# Reading a nanobody's interface with cytochrome b5

## The target and its site

The target is cytochrome b5 from *Saprospira grandis*, a small protein of a family known for carrying electrons with a bound heme; the sequence used may be just one domain of it. The binder is a nanobody. All structures and binding effects described here are calculated, and none has been measured in a laboratory.

Target sequence: MEELPLFSRSQLALRNGQDREEIWVAYQGLIYELNGSRLWRNGQHYGQWAGQDLTAELDQKAPHSAEHLKRFKLVGQLRL

Starting nanobody: QVQLQESGGGLVQAGGSLRLSCAVSGITSSLYIMYWYRQAPGKQRELVAIIGRRGFEVYADSAKGRFTISRDNTKNTVYLQMDNLKPEDTAVYYCNAVYGSSRYWGQGTQVTVSS

Predicted structure:
């Protein structure tokens, strides 16, 4: 089993569906690829943007909202 | 030095339970991601479970519904509760912490499930 690759915040930020075709978000250090999601058109979902760490937003807004990420491919981890 | 020490392995009959622990020393922050991997003889190491920096739990298909990962930040320890164990769960179990740009591995603990 291959270990999950580490990405910097700059590398994550480029995967916003606009600078690069990938649409990535991070949550608690885990990076998910959301390509193909109808909810994440043009790199955004309800005012939130792809290429960002959404831990604070998801933890404060609705604790169960992060469960949706589990349906997507886990592609890496975000280094501090 | 960062050190990870697994414990809680052993011999158990099929259908039984074990709780593995991974004690972390040398990292004073709880801002690490913890992974449990396992490796059976002659096989590639495989992911079992992940716990995020704030407790978000992710499981491999082989573990879903039977294993639970958790963390106790006051003890700087991560656990793997393994229920309804099967002979195919027999392996050496390793914890792996990722903090900053570095990965740290424990030495492993043997789990043996008899039929």
């Amino acid at each position: 089993m291959e270990e999950l690759p580490l990405f910097s915040r700059s590398q994550l930020a480029l995967r916003n569906g606009q600078d690069r075709e990938e649409i990535w978000v991070a949550y608690q250090g885990l990076i998910y690829e959301l390509n193909g999601s109808r909810l994440w058109r043009n790199g955004q979902h309800y005012g939130q943007w792809a290429g960002q760490d959404l831990t604070a937003e998801l933890d404060q807004k609705a604790p169960h909202s992060a469960e949706h990420l589990k349906r997507f491919k886990l592609v890496g981890q975000l280094r501090l | 030095q960062v050190q990870l020490q697994e414990s809680g392995g052993g011999l158990v009959q099929a259908g039984g339970s074990l709780r593995l622990s991974c004690a972390v020393s040398g990292i004073t922050s709880s801002l690490y991601i913890m992974y449990w991997y396992r490796q059976a003889p002659g096989k590639q190491r495989e992911l079992v479970a992940i716990i995020g920096r704030r407790g978000f739990e992710v499981y491999a298909d082989s573990a879903k519904g039977r294993f639970t990962i958790s963390r106790d930040n006051t003890k700087n320890t991560v656990y793997l509760q393994m229920d309804n164990l099967k002979p195919e769960d027999t392996a050496v179990y390793y914890c792996n912490a990722v903090y900053g740009s570095s990965r740290y591995w424990g030495q492993g603990t043997q789990v043996t499930v008899s039929s």

Residues are numbered sequentially along each chain as shown, not by an antibody scheme.

The site combines the target's first residues (M1 to L6), the strand residues Y27, L30, Y32 and Q77 with the nearby loop residues Q28 and G29, the chain end (L78, R79, L80), and a helical side that includes T55, D59, A66, E67 and K70. It is greasy in places, with E3 and D59 adding negative charge and K70 and R79 positive charge. In the starting model, the binder's CDR2 lies along Q28 and L30, while CDR1 and CDR3 cover L4, L6 and Q77.

Each round changes the parent, meaning the best design so far.

## CDR1 and CDR2 against the central strands

Q: What happens with Y35D+G55Y, one mutation in the binder's CDR1 and one in CDR2?

A: Computed binding goes down by a large margin, so the parent is kept. In the parent, binder Y35 rests against the target's L4 and Q77 and hydrogen-bonds to Q77, while G55 makes a backbone H-bond to Q28. The model gives no reliable placement for either new residue. D35 probably suits the spot poorly because it puts a charge beside greasy L4, but the round cannot separate the two mutations.

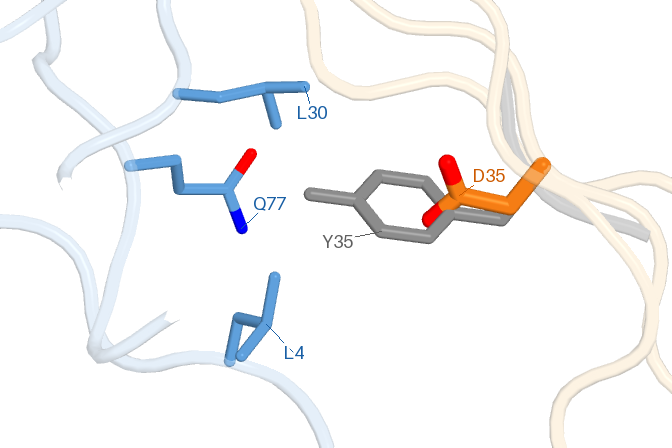
Y35D laid onto the earlier design's pose, with the old side chain in gray, the new one in orange and target residues L4, L30 and Q77 in blue. Dashes in these pictures mark polar contacts in a single prediction; the text follows the consensus of the predictions, so the two can differ.

Q: How does R53N+R103N, which trades two arginines for asparagines in CDR2 and CDR3, compare with the parent?

A: It scores above the parent and replaces it. N53 keeps the backbone-to-backbone H-bond with the target's Q28 and lies against that residue, but gives up R53's side-chain H-bond to the backbone of L78 and its contact with L80. N103 swaps a salt bridge with E3, and an H-bond to the backbone of L4, for a single H-bond to E3. The contacts thin out, so they do not explain the gain, nor do they show which mutation matters.

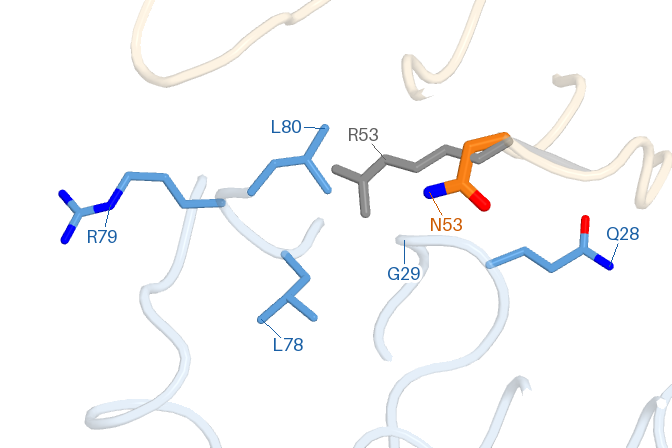
Close-up of R53N with target residues Q28, G29, L78, R79 and L80.

Q: What does G52A+N53R do to neighboring positions in CDR2, the second of them returning to arginine?

A: The pair is computed to be favorable, and it becomes the parent. G52 has only a marginal contact with the target's Q28; A52 sits against both Q28 and L30. R53 keeps the backbone pairing with Q28 and regains L80 and the H-bond to the backbone of L78, plausibly because arginine is longer than asparagine. Elsewhere, binder N103 now lies against E3 and W105 hydrogen-bonds to it, while F56 loses Y32. The two mutations share the credit.

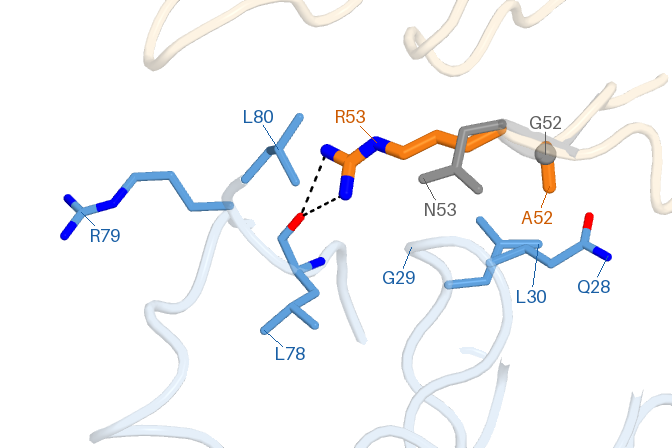
Close-up of N53R and G52A with target residues Q28, G29, L30, L78, R79 and L80.

Q: Does Y35R+I50W, in CDR1 and at the start of CDR2, raise or lower the prediction?

A: It lowers it greatly, and the parent remains. Before the change, the binder's Y35 touches the target's L4 and Q77, with an H-bond to Q77, and I50 nestles against L30. Afterwards neither residue has a dependable modelled position. One possible reason is size, since tryptophan is far bulkier than the isoleucine it replaces; the arginine may matter as much or more.

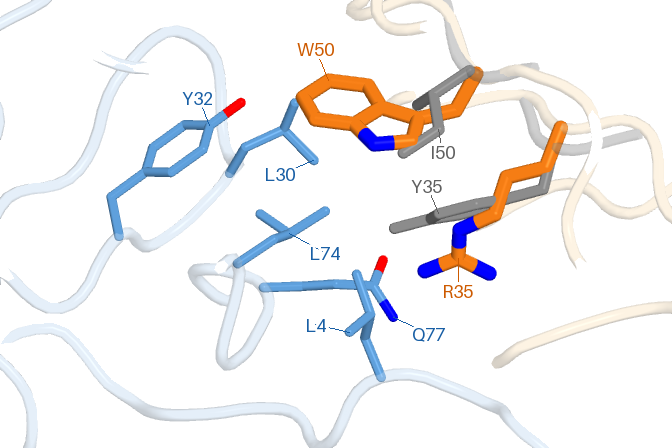
Y35R and I50W laid onto the earlier design's pose, with target residues L4, L30, Y32, L74 and Q77.

## The greasy contacts of CDR1 and CDR3

Q: What is the effect of I33Y+V98A, which enlarges a CDR1 side chain and trims one in CDR3?

A: The pair is expected to hurt, and badly; the parent is unchanged. Binder I33 sits against the target's G29 and L30, and V98 against L6 and Q77. The model cannot place Y33 or A98 with confidence. A98 may simply be too small to cover L6 well, though the round leaves open how much of the drop belongs to Y33.

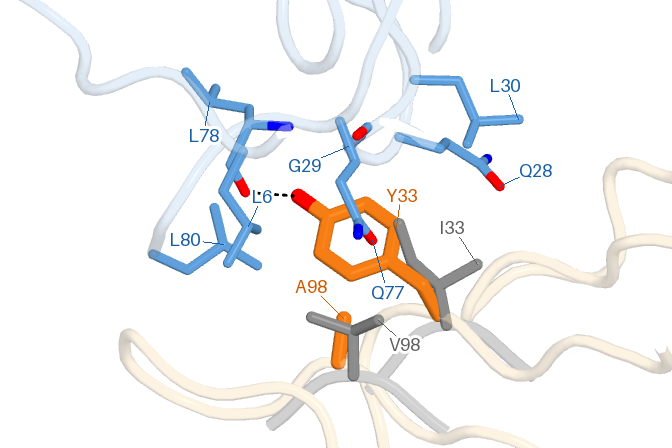
Close-up of I33Y and V98A with target residues L6, Q28, G29, L30, Q77, L78 and L80.

Q: And V98L alone, a slightly larger greasy side chain at the same CDR3 position?

A: This one scores above the parent and takes its place. L98 touches the same target residues as V98 did, L6 and Q77. The differences appear farther along CDR3: G100 gains a backbone-to-backbone H-bond with the target's L80, S101 rests against R79, and N103 forms an H-bond to Q77. Leucine's extra bulk may help settle the loop. Being a single mutation, V98L accounts for the whole gain.

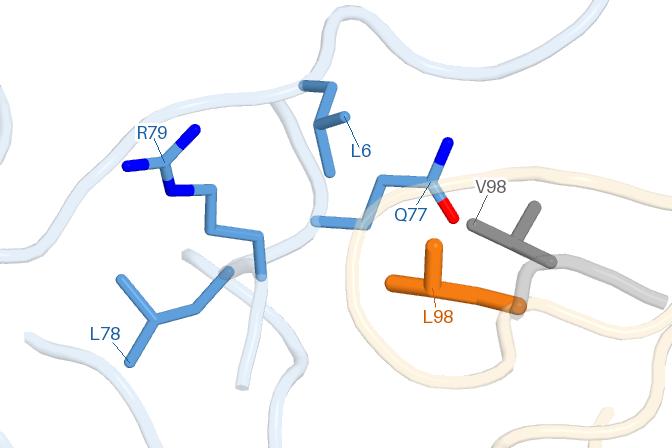
Close-up of V98L with target residues L6, Q77, L78 and R79.

## The CDR2 ridge from position 53 to 57

Q: How does F56H+E57Q fare, with both mutations at the far end of CDR2?

A: It falls far below the parent, which stays in place. F56 is the binder's broadest contact, reaching the target's Y27, Q28, L30, A66 and K70 and adding a backbone H-bond to Q28. E57 offers a backbone H-bond to K70. Neither replacement gets a trustworthy position. Histidine is smaller and more polar than phenylalanine, which may weaken the greasy contact, but Q57 changes at the same time.

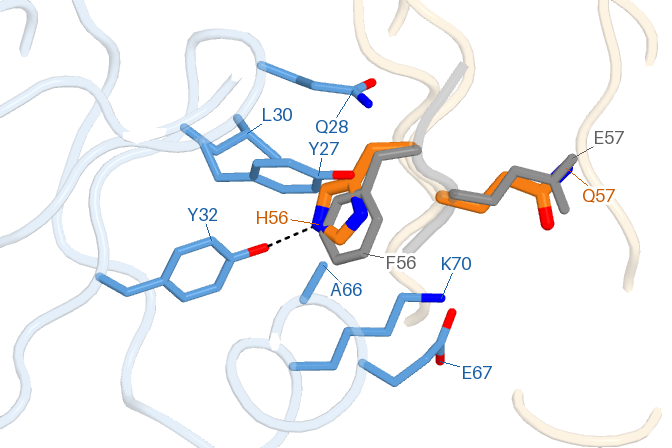
Close-up of F56H and E57Q with target residues Y27, Q28, L30, Y32, A66, E67 and K70.

Q: What if both CDR2 arginines change, as R53Y+R54N?

A: Computed binding drops sharply, and the parent holds. Y53 still lies against the target's Q28 and L80 but loses the backbone pairing with Q28 and the side-chain H-bond to the backbone of L78. N54 gains H-bonds to Y27 and D59 and still touches Q28, yet loses its backbone H-bond to Q28 and its contact with T55. Binder G55 and F56 also lose their backbone H-bonds to Q28, and A52 loses L30. That shared loss of backbone bonding is a likely reason for the fall, whichever mutation sets it off.

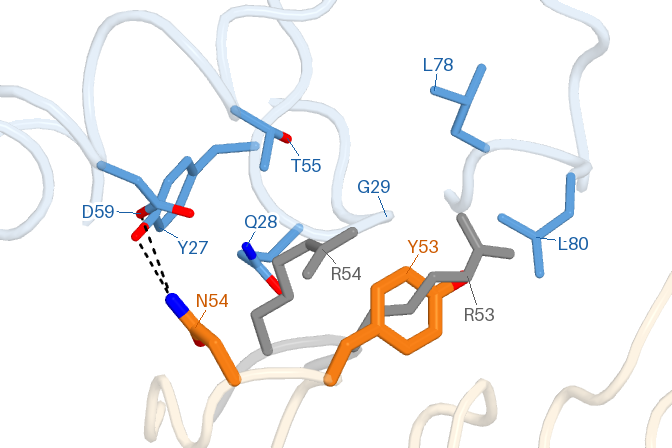
Close-up of R53Y and R54N with target residues Y27, Q28, G29, T55, D59, L78 and L80.

Q: Does R54Y, on its own in CDR2, shift the prediction?

A: Hardly at all: it scores level with the parent, which is therefore kept. The contacts match too. Y54, like R54, makes a backbone H-bond to the target's Q28 and rests against Q28 and T55. Since an uncharged aromatic residue does as well here, arginine's charge is probably not essential at this position.

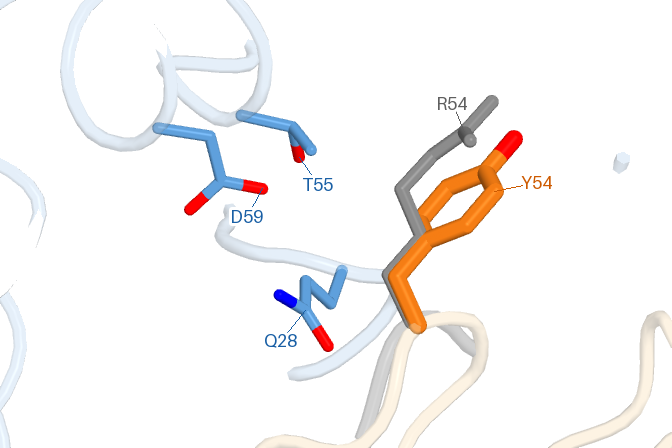
Close-up of R54Y with target residues Q28, T55 and D59.

## Y35 at the center of CDR1

Q: How does Y35S, which shrinks the CDR1 tyrosine to a small polar residue, rank?

A: It is computed to be unfavorable, by a clear but not extreme margin, so the parent stands. Y35 rests on the target's L4 and hydrogen-bonds to Q77; S35 just grazes Q77, probably because it is so much smaller. Binder Y37 picks up E3 and an H-bond to the backbone of L4, and L47 gains a backbone-to-backbone H-bond with M1. Against that, N103 loses both E3 and Q77, and W105 loses its H-bond to E3.

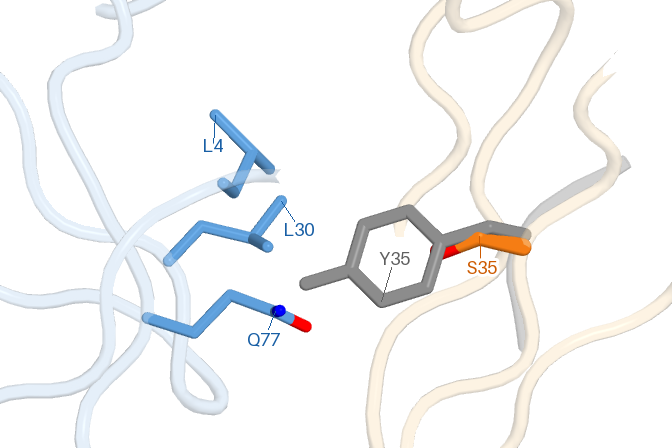
Close-up of Y35S with target residues L4, L30 and Q77.

Q: What comes of Y35R+R54M, spanning CDR1 and CDR2?

A: The result lies far below the parent, and nothing is carried forward. Neither R35 nor M54 has a position the model supports, so the parent's contacts are the only guide: Y35 with the target's L4 and Q77, and R54 with Q28 and T55. R35 replaces an aromatic ring with a positive charge beside greasy L4, a plausible cause. M54 is never tried alone, so its share is unknown.

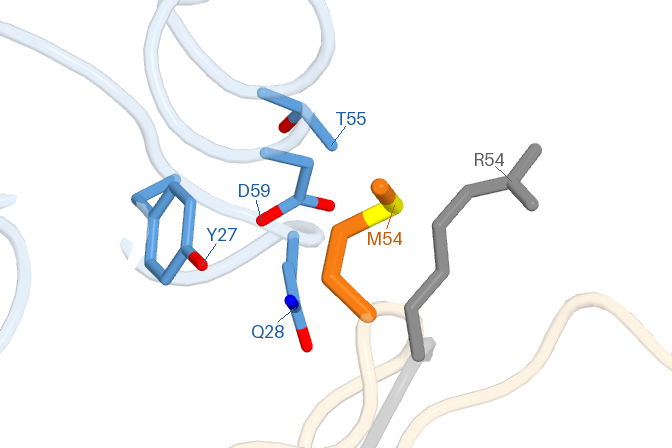
R54M laid onto the earlier design's pose, with target residues Y27, Q28, T55 and D59.

## Position 103 in CDR3, with side trips into CDR2

Q: What does N103R do, bringing back the arginine of the starting design?

A: It is expected to hurt a great deal, and the parent is retained. N103 lies against the target's E3 and hydrogen-bonds to Q77, whereas R103 has no dependable placement in this background. An arginine opposite negative E3 looks attractive on paper, so charge alone does not predict the result. Its larger size may be what the remodelled CDR3 fails to accommodate.

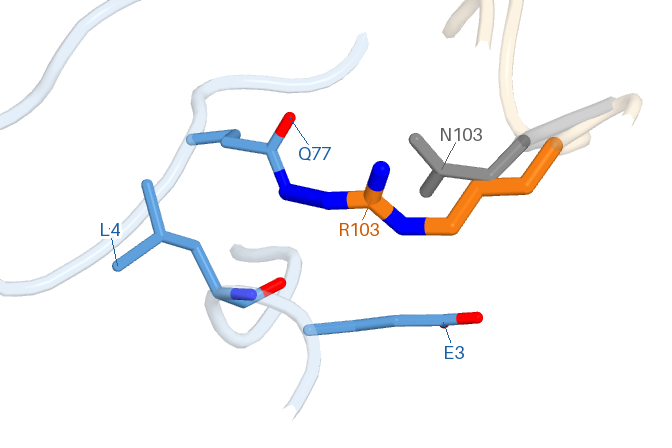
Close-up of N103R with target residues E3, L4 and Q77.

Q: How does R53L+N96D, one mutation in CDR2 and one in CDR3, score?

A: Far below the parent, which remains. Binder R53 pairs with the target's Q28 through the backbone, touches Q28 and L80, and hydrogen-bonds to the backbone of L78; N96 makes only slight contact with E3. The model is unsure where L53 and D96 go. D96 may suffer from bringing a negative charge near negative E3, but L53 could equally be responsible.

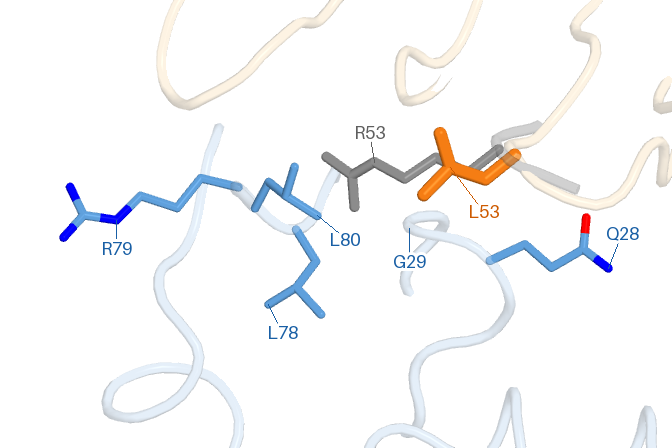
R53L laid onto the earlier design's pose, with target residues Q28, G29, L78, R79 and L80.

Q: Taken alone, what does F56H do in CDR2?

A: Computed binding goes down by a large margin, and the parent survives. H56 keeps the target's Y27, Q28 and K70 and the backbone H-bond to Q28, and gains an H-bond to Y32, but loses L30 and A66. Binder R54 picks up D59, while R53 loses its contact and backbone pairing with Q28, and G100 its pairing with L80. The smaller, more polar ring probably fills the greasy pocket less well. This mutation is enough for a large drop without any change at E57.

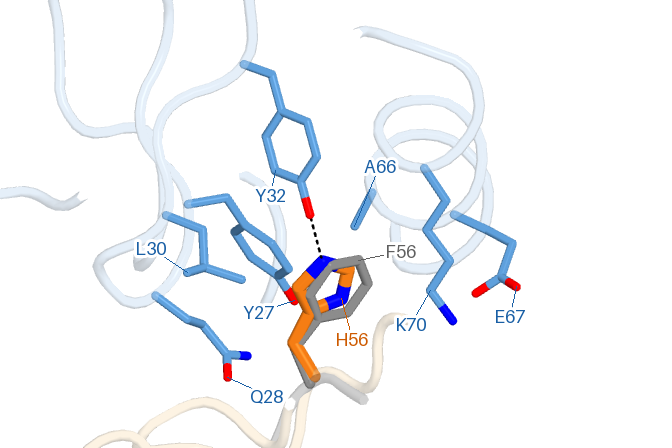
Close-up of F56H with target residues Y27, Q28, L30, Y32, A66, E67 and K70.

Q: Can a ring sit at position 103, as in N103H?

A: The prediction is strongly unfavorable, and the parent is kept. H103 itself makes the same contacts as N103, touching the target's E3 and hydrogen-bonding to Q77. The losses are elsewhere: Y35 leaves L4, R53 leaves Q28, and G100 loses its backbone H-bond with L80. Histidine's greater bulk may push the surrounding loops out of place.

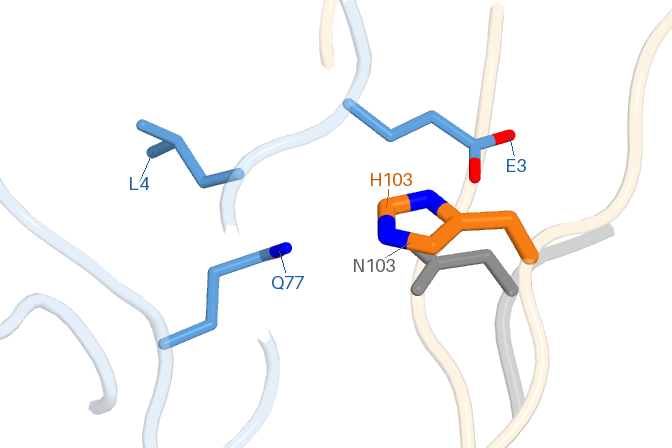
Close-up of N103H with target residues E3, L4 and Q77.

Q: What of A52D+N103D, which puts an acid in both CDR2 and CDR3?

A: It scores far below the parent, so neither acid is adopted. A52 rests on the target's Q28 and L30, and N103 on E3 with an H-bond to Q77; the model places neither aspartate reliably. D103 would set a negative charge against negative E3, which may contribute, though D52 cannot be excluded.

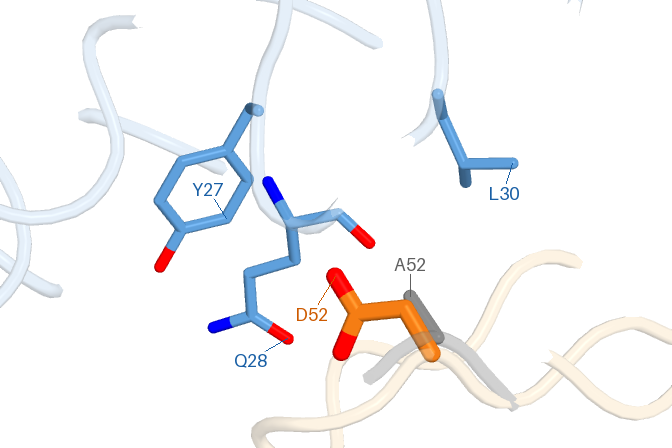
A52D laid onto the earlier design's pose, with target residues Y27, Q28 and L30.

Q: And N103Y, a larger aromatic side chain in CDR3?

A: Computed binding again goes down steeply, and the parent stays. Y103 gains the target's L6 and a side-chain H-bond to the backbone of L4 while still touching E3, but gives up the H-bond to Q77. Around it, R53 loses Q28, G100 its backbone bond with L80, and S101 its contact with R79. Tyrosine's size is a likely reason: new local contacts do not make up for a disturbed loop.

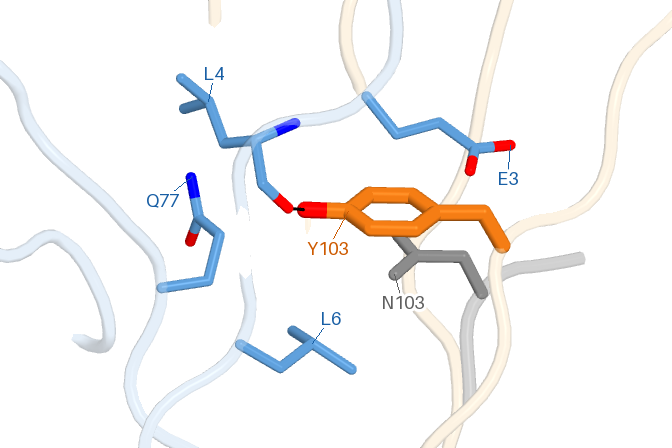
Close-up of N103Y with target residues E3, L4, L6 and Q77.

The best design overall is therefore the parent set by V98L. It differs from the start by G52A, V98L and R103N, and is predicted to bind far better.

Final nanobody: QVQLQESGGGLVQAGGSLRLSCAVSGITSSLYIMYWYRQAPGKQRELVAIIARRGFEVYADSAKGRFTISRDNTKNTVYLQMDNLKPEDTAVYYCNALYGSSNYWGQGTQVTVSS

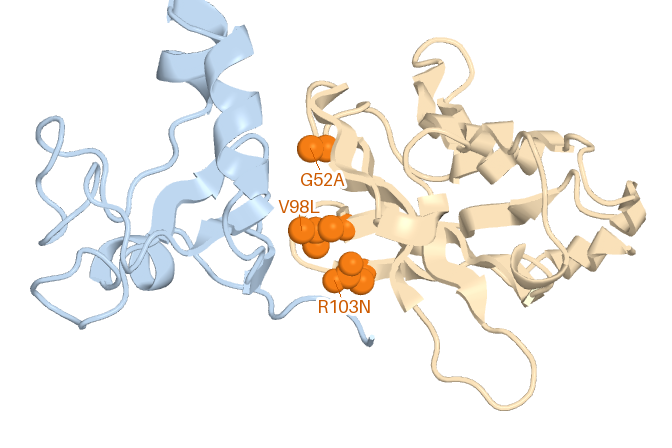
The whole final complex, with the target in pale blue, the binder in pale orange and the side chains that differ from the start as orange spheres.

## What this target wants from a binder

The predictions favor a CDR2 that runs along the target's Q28 and L30, held largely by backbone H-bonds. Phenylalanine at 56 is the clearest need, because histidine alone costs a great deal. A small alanine at 52 appears in a favorable pair, and aspartate there in a very unfavorable one. At 53, arginine and asparagine both occur in designs that move up, while tyrosine and leucine occur only in pairs that fall. Position 54 is tolerant, with arginine and tyrosine scoring alike.

In CDR1, the predictions favor tyrosine at 35, facing L4 and Q77. Serine alone is worse, and the charged replacements appear only in pairs that do much worse. I33 and I50 seem best left as compact greasy residues, though each was tested only alongside another mutation.

In CDR3, leucine at 98 is favored over valine for covering L6 and Q77. Position 103 favors asparagine in the final setting: arginine, histidine and tyrosine each bring a large computed loss, and aspartate does so as part of a pair. What to avoid, then, is bulk at 103, charge at 35 and a polar ring at 56. It also pays to check the neighbors, since a mutation can keep its own contacts and still score far lower when the loops around it lose theirs.